The target was an anti-sigma regulatory factor from Actinomycetota.

Target sequence: MVDTIDLAVPADPIYVGLIRSAAAHIAAHADLTLDAIDDLRLAVDEAFAVLIAHNPESGTVSVRFHIHADHLAVEMTGPSGGPEPDRSSFAWTVLTALVHEVTTEVLPGKLVKLTLTAKAVASA

Starting minibinder sequence: SELDEALAQLEARKEAAEAAAESPDGEEDADGNLVYYEGELYLSKDEIYDIIAERIIEKFENQ

Folding the sequences together gives this model.
Amino acid sequence: MVDTIDLAVPADPIYVGLIRSAAAHIAAHADLTLDAIDDLRLAVDEAFAVLIAHNPESGTVSVRFHIHADHLAVEMTGPSGGPEPDRSSFAWTVLTALVHEVTTEVLPGKLVKLTLTAKAVASA
Amino acid sequence: SELDEALAQLEARKEAAEAAAESPDGEEDADGNLVYYEGELYLSKDEIYDIIAERIIEKFENQ
Repeated sequence: MVDTIDLAVPADPIYVGLIRSAAAHIAAHADLTLDAIDDLRLAVDEAFAVLIAHNPESGTVSVRFHIHADHLAVEMTGPSGGPEPDRSSFAWTVLTALVHEVTTEVLPGKLVKLTLTAKAVASA
Repeated sequence: SELDEALAQLEARKEAAEAAAESPDGEEDADGNLVYYEGELYLSKDEIYDIIAERIIEKFENQ
């Protein structure tokens, strides 16, 4: 059984704190360790910045949390306006250092989706 | 090395953030100010960059 939680905020830096707080609460509910929760909060900050870097204050950043038994997946979609982050970028380095897995996808309309996967304690 | 390059990029990002004094950093805790956000008041900017550096080191050591 997978629980999902959806939220959306304008693509404006002033709203990233709301997403970060939601991620922390959901991650605690999903049994992530304290370190993994902190890491996820930092990863959400980086992902948000990536998603609005080329087209700030245009559109919406949509977030979907998928709560699994052994991990939490966070899908973040935003109006990047530019190419998805490449694997050599500093943003990619930061994201992949903070969470277990990062994937990217370009969607119609120049939207970019970043999916962050953080492992729960039981996933070992 | 790739590790050295990644850590240099992190340091450059930290230095750029510090040089951008007029950035609206009062509530943005990625900047390390202890602010009024519950649950996010316990990390300074220095602590945040230290965490990121540690994770980058771990990433390269585990590859």

Every structure and binding outcome described here was predicted by computation, and none was measured.

## Variant 1

Binder arginine 13 was changed to methionine in helix 1, and isoleucine 56 to leucine in helix 2. Their original contacts were unknown because the starting design could not be placed reliably on the target. Of the two designs, the better predicted binder was the starting one, which remained the current lead. The variant also lacked a reliable placement, so no contacts explained the difference.

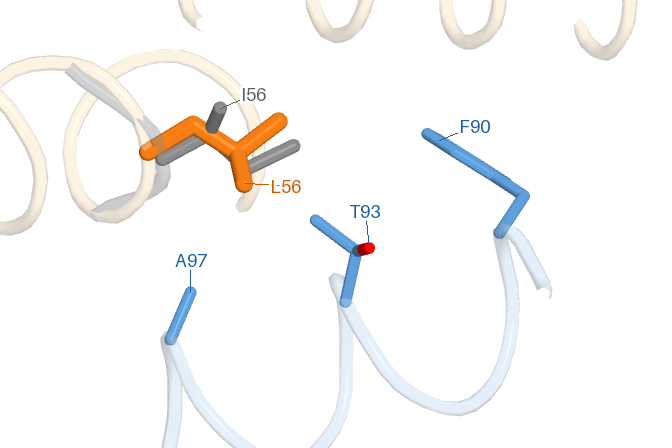
Isoleucine 56 to leucine near target Phe90, Thr93 and Ala97, with the old side chain gray, the new one orange and target residues blue. Each close-up shows one of several predicted models, with close polar atoms joined by dashes; the discussion ignores those that don't recur across predictions.

## Variant 2

Binder glycine 32, a loop residue with no assignable contacts, was changed to aspartate. Predicted binding persisted essentially unchanged. The binder's position remained uncertain, and the edit was not kept.

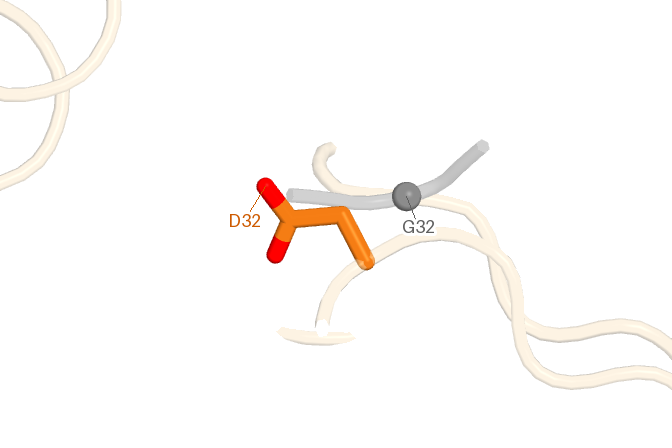
Glycine 32 to aspartate, with no target residue close enough to draw.

## Variant 3

Binder glutamine 9 was changed to tyrosine in helix 1, and lysine 59 to isoleucine in helix 2. Neither had established contacts. The variant's predicted affinity came out behind that of the current lead. No dependable complex emerged to explain why, and both edits were dropped.

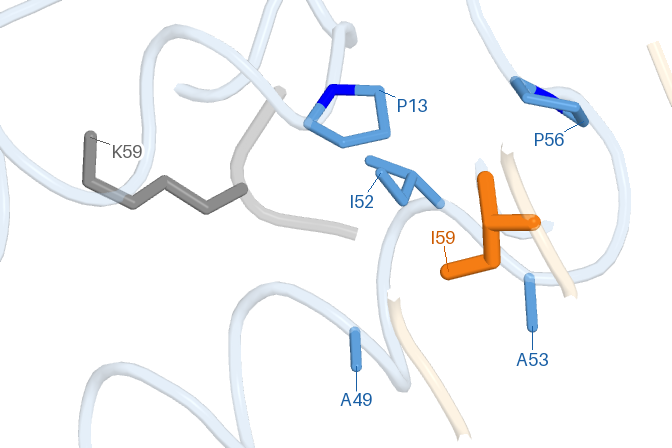
Lysine 59 to isoleucine, with the old binder laid onto the new pose near target Pro13, Ala49, Ile52, Ala53 and Pro56.

## Variant 4

Binder isoleucine 48, a helix 2 residue whose partners were undefined, was changed to aspartate. The edit was predicted to be strongly affinity-enhancing, and the variant became the current lead. The binder now took a well-defined position, with its Asp48 forming a salt bridge to target Arg41 and resting against target Leu42. A carboxylate can pair with arginine as a hydrocarbon cannot, and this pairing probably helped anchor helix 2.

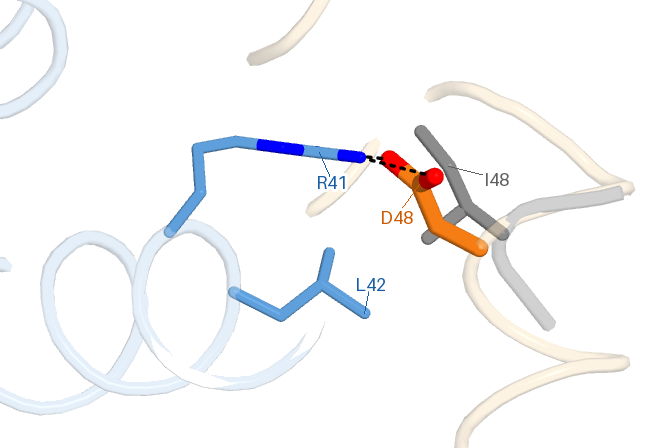
Isoleucine 48 to aspartate beside target Arg41 and Leu42.

## Variant 5

In binder helix 2, aspartate 48 was changed to isoleucine and isoleucine 51 to arginine. Both had touched target Leu42, and Asp48 had paired with target Arg41. Applied to the current lead, the edits strongly disfavored predicted binding and were rejected. The binder no longer had a reliable placement. Removing the salt bridge may have been enough to cause this, so the effect of Arg51 could not be separated.

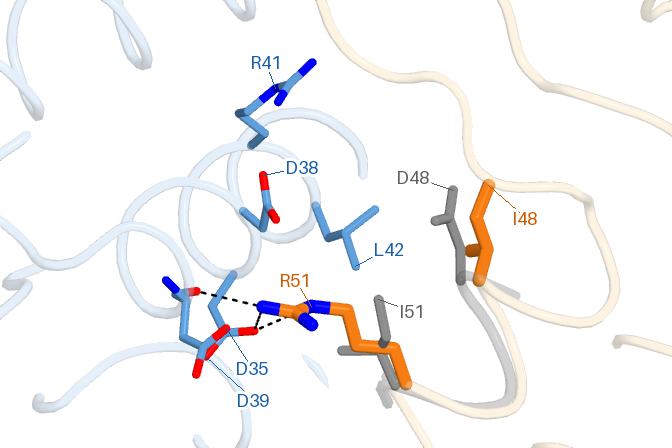
Isoleucine 51 to arginine and aspartate 48 to isoleucine near target Asp35, Asp38, Asp39, Arg41 and Leu42.

## Variant 6

Binder alanine 8 was changed to glutamate in helix 1, and asparagine 33 to serine in strand 2. Ala8 had no consistent partner, while Asn33 lay against target Arg20. The resulting design was predicted to bind about as tightly as the current lead and was not kept. Glu8 found no partner, Ser33 only grazed target Arg20, and binder Leu41 lost contact with target Pro13. The weakened contacts apparently contributed little.

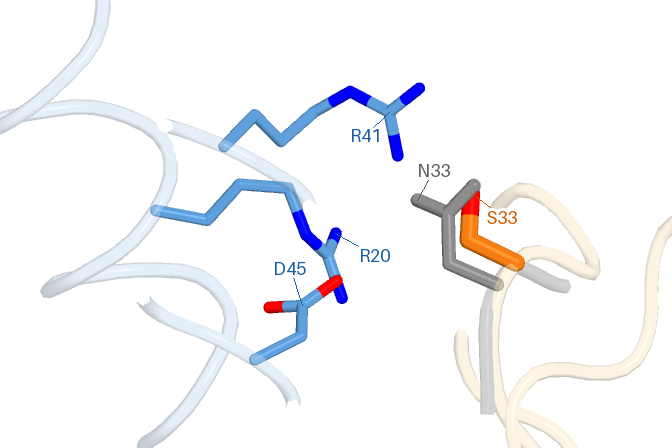
Asparagine 33 to serine near target Arg20, Arg41 and Asp45.

## Variant 7

Binder asparagine 33, the neighbor of target Arg20, was changed to serine alone. Between this variant and the current lead, neither was clearly the better predicted binder, so Asn33 stayed. The shorter serine again scarcely reached target Arg20, supporting the inference that this contact was dispensable.

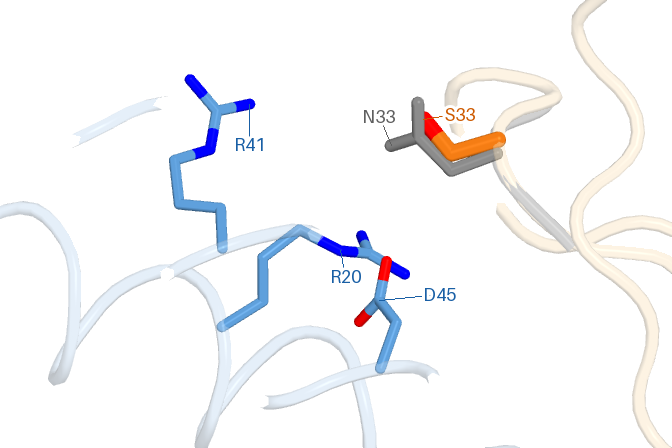
Asparagine 33 to serine, shown with target Arg20, Arg41 and Asp45.

## Variant 8

Binder glutamate 28 was changed to arginine in strand 1, and isoleucine 56 to leucine in helix 2. Glu28 had no persistent target contact, and Ile56 only brushed target Thr93 and Ala97. Binding was predicted to improve, and both edits entered the current lead.

Leu56 settled against target Thr93, while Arg28 had no regular partner. Elsewhere, binder Arg13 gained a salt bridge to target Glu46, binder Leu43 met target Val16, and binder Glu27 approached the like-charged target Asp12. Binder Asn33, Leu34 and Lys59 lost their packing against target Arg20, Val16 and Thr96, respectively. Leucine's shape may have suited this placement, or the charge reversal may have acted indirectly. Neither edit was isolated, and Leu56 had accompanied a predicted decline in variant 1.

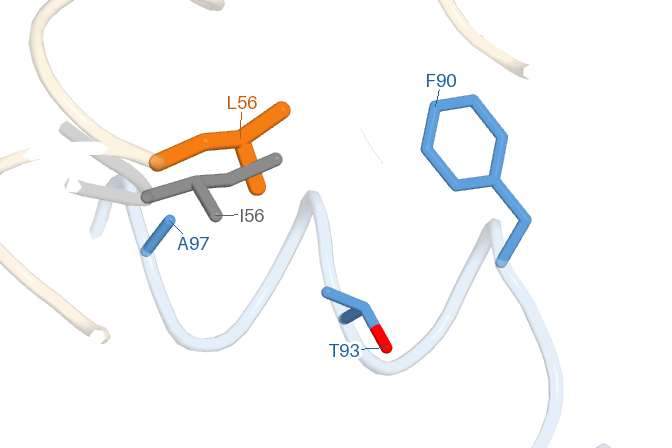
Isoleucine 56 to leucine beside target Phe90, Thr93 and Ala97.

## Variant 9

Binder aspartate 48 and leucine 56 were each changed back to isoleucine. Asp48 had engaged target Arg41 and Leu42, and Leu56 had touched target Thr93. Set against the current lead, the variant's computed affinity came out behind, and it was discarded.

The isoleucines still met target Leu42 and Thr93, but the salt bridge was gone. Binder Lys59 exchanged its hydrogen bond to target Thr96 for simple packing, and binder Leu43 and Phe60 lost contact with target Val16 and Thr93, respectively. Given variant 4, the missing charge pair was the likeliest cause.

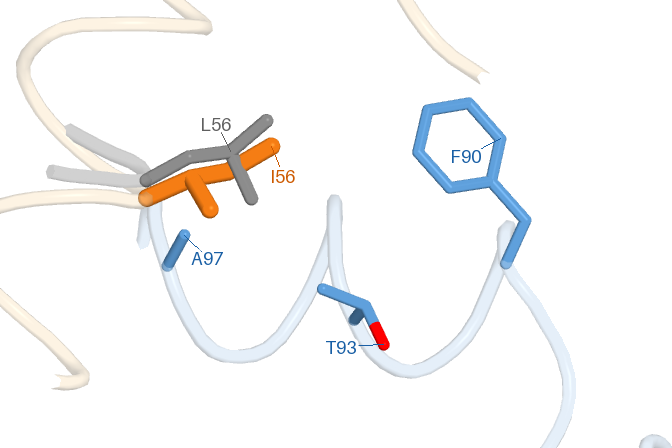
Leucine 56 to isoleucine near target Phe90, Thr93 and Ala97.

## Variant 10

Binder glutamate 18, in helix 1 and without a stable target contact, was changed to arginine. The edit was predicted to be affinity-preserving and was not carried forward. Arg18 also had no lasting partner, which probably explained why reversing the charge mattered little.

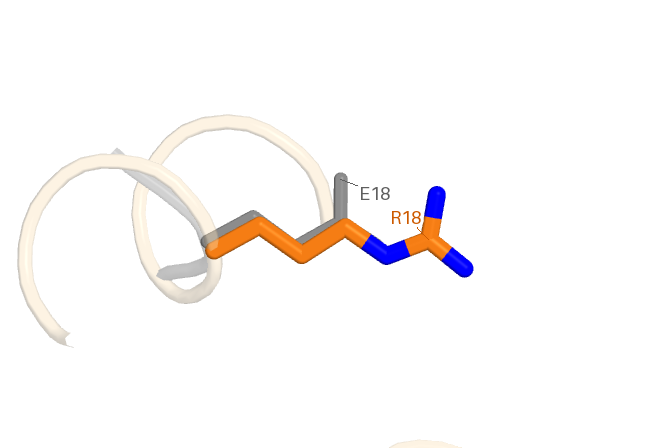
Glutamate 18 to arginine, with no target residue near enough to show.

## Variant 11

Binder glycine 26 was changed to alanine in a loop, and arginine 55 to lysine in helix 2. Gly26 had no regular partner, whereas Arg55 formed a salt bridge with target Asp39 and lay against target Ala97 and Leu98. Applied to the current lead, the edits were computed to be binding-neutral and were not adopted.

Lys55 preserved those contacts and added a salt bridge to target Asp35. Ala26 remained unengaged, and binder Val35 reached target Pro13. Either long, positive side chain seemed to suit this acidic patch.

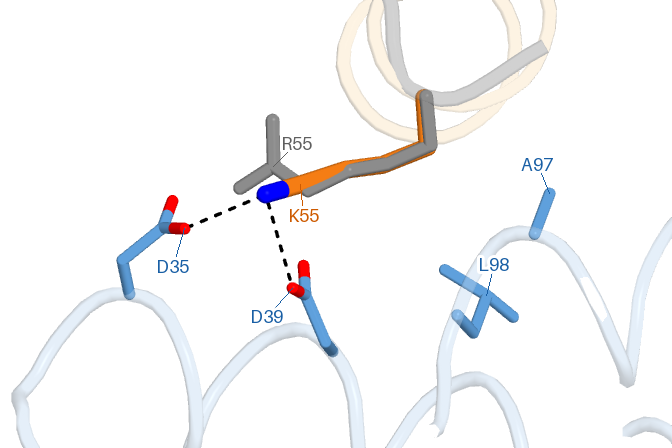
Arginine 55 to lysine among target Asp35, Asp39, Ala97 and Leu98.

## Variant 12

Binder glutamate 27 in strand 1 and leucine 56 in helix 2 were each changed to isoleucine. Glu27 had rested on target Ile14 near the like-charged Asp12, and Leu56 on target Thr93. The resulting design was expected to bind about as tightly as the current lead, which was retained.

Ile27 only skimmed target Glu57, Ile56 still met target Thr93, and binder Lys59 gained packing against target Thr96. Unless the edits offset each other, neither the possible repulsion nor the choice of isomer at position 56 seemed important.

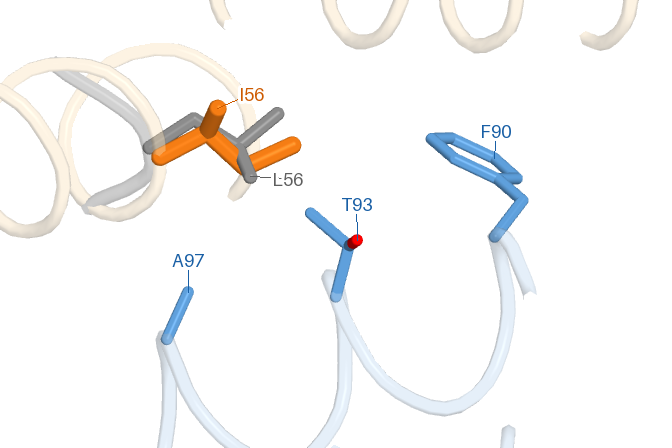
Leucine 56 to isoleucine, shown with target Phe90, Thr93 and Ala97.

## Variant 13

Binder arginine 13 was changed to proline in helix 1, and tyrosine 36 to phenylalanine in strand 2. Arg13 had paired with target Glu46 and touched target Phe90, while Tyr36 lay against target Pro13. Of the two designs, the current lead was by far the better predicted binder and was kept.

The variant could not be positioned with confidence. Proline lacks the backbone amide hydrogen that helices rely on and may have distorted helix 1, although losing the salt bridge or the tyrosine hydroxyl could also have contributed.

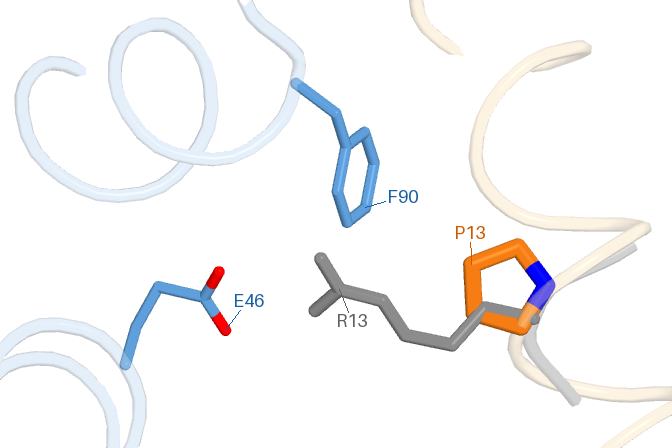
Arginine 13 to proline near target Glu46 and Phe90.

## Variant 14

Binder aspartate 29 was changed to valine in strand 1, and glycine 32 to aspartate in the following loop. Neither had contacted the target consistently. Predicted binding improved greatly, and the variant became the current lead.

Val29 nestled against target Pro13 and Ile14, while Asp32 had no steady partner. Binder Asn33 regained target Arg20, and binder Leu34 met target Val16 and Asp45. Binder Arg13 left target Glu46 and Phe90, and binder Glu27 no longer lay close to target Asp12. Valine plausibly covered a nonpolar patch that aspartate suited poorly, although this variant alone could not divide the credit between the edits.

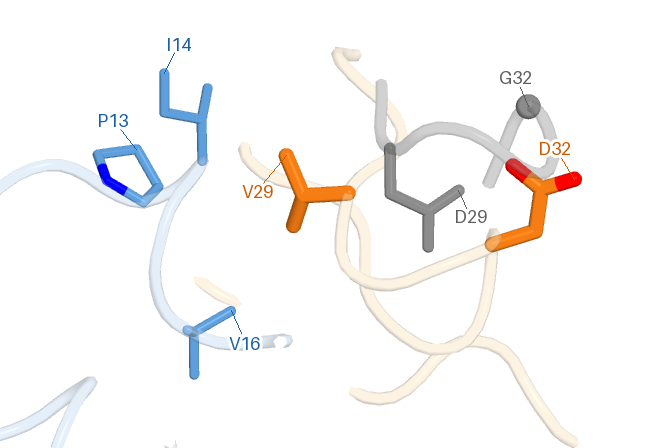
Aspartate 29 to valine and glycine 32 to aspartate, with target Pro13, Ile14 and Val16.

## Variant 15

Binder glutamine 9 was changed to tyrosine and lysine 59 to threonine. Gln9 had leaned on target Phe90, while Lys59 hydrogen-bonded to target Thr96 and touched target Ala97. The variant's modelled affinity fell behind that of the current lead, and both edits were dropped.

Tyr9 still met target Phe90, but Thr59 lost the hydrogen bond and hardly reached target Ala97. Threonine was probably too short to replace lysine. However, variant 3 also combined Tyr9 with the loss of Lys59, so either change could have been responsible.

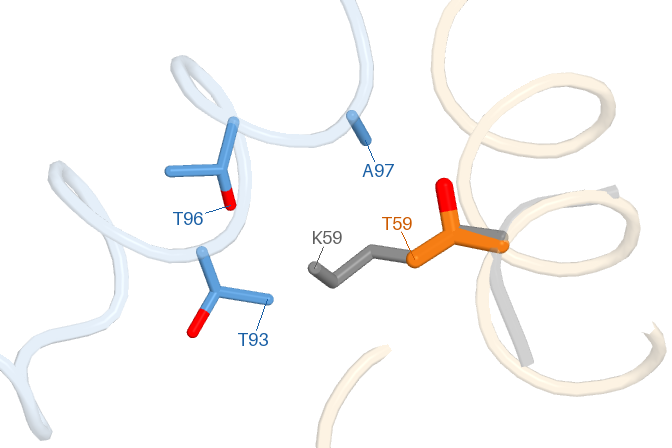
Lysine 59 to threonine near target Thr93, Thr96 and Ala97.

## Variant 16

Binder glutamate 18 was changed to arginine and glutamate 27 to lysine. Glu18 had no stable partner, and Glu27 only grazed target Ile14. The variant was predicted to be affinity-preserving and was not kept. Arg18 stayed unengaged and Lys27 made the same marginal contact, suggesting that both positions were too peripheral for their charge to matter much.

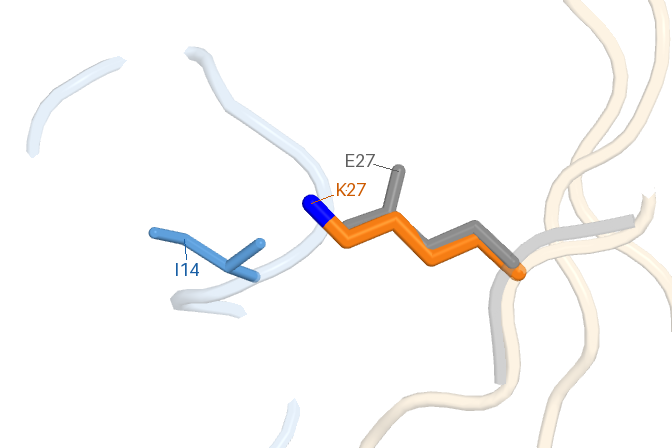
Glutamate 27 to lysine near target Ile14.

## Variant 17

Binder valine 29, which lay against target Pro13 and Ile14, was changed to alanine. Applied to the current lead, the edit strongly disfavored predicted binding and was rejected.

Ala29 made no lasting target contact, and the interface shifted. Binder Leu41 moved from target Val16 to Pro13, and binder Leu43 and Leu56 lost target Leu42 and Thr93, respectively. New packing of binder Arg13 against target Phe90 and a salt bridge from binder Asp31 to target Arg20 did not compensate. Because Asp32 was still present, the result pointed to valine's nonpolar bulk as the main source of the gain in variant 14.

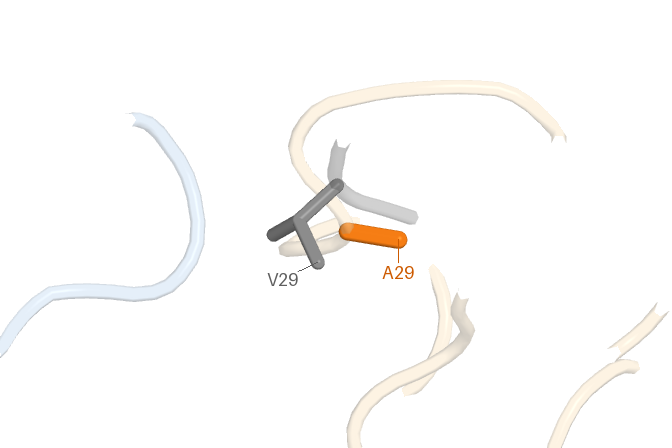
Valine 29 to alanine, with the old binder laid onto the new pose and no target residue close enough to draw.

## Final design

The best design overall was variant 14, which was predicted to bind far better than the starting design. It carried glutamate 28 to arginine, aspartate 29 to valine, glycine 32 to aspartate, isoleucine 48 to aspartate and isoleucine 56 to leucine, and its interface was modelled with confidence.

Final sequence: SELDEALAQLEARKEAAEAAAESPDGERVADDNLVYYEGELYLSKDEDYDIIAERLIEKFENQ

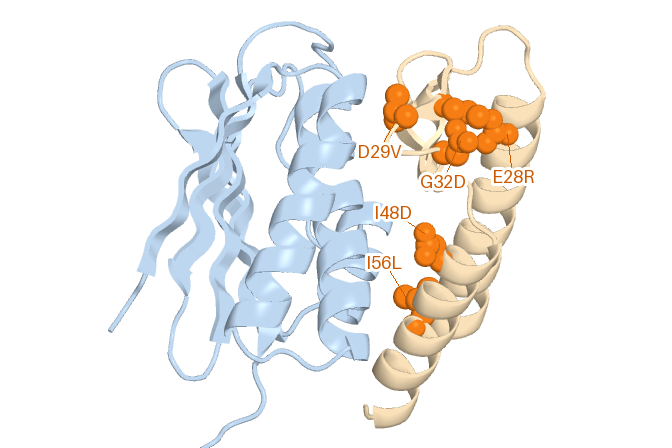
The final complex, with the target pale blue, the binder pale orange and side chains that differ from the start as orange spheres.

The predictions most clearly favored an acidic side chain at binder position 48, paired with target Arg41, and a nonpolar one at position 29, large enough to cover target Pro13 and Ile14. More tentatively, they favored a long, positive residue at 55 facing target Asp39, leucine or isoleucine at 56 against target Thr93, and lysine at 59 reaching target Thr96. Binder Leu34, Tyr36, Leu41, Leu43, Ile51 and Ile52 supplied further packing across target Pro13, Val16, Leu42 and Val94, though none was tested alone.

The predictions argued against isoleucine at binder position 48 and alanine at 29. Proline at 13, arginine at 51, tyrosine at 9 and replacement of Lys59 were also suspect, but appeared only in paired edits. Charge changes at the peripheral positions 8, 18 and 27 brought no predicted benefit.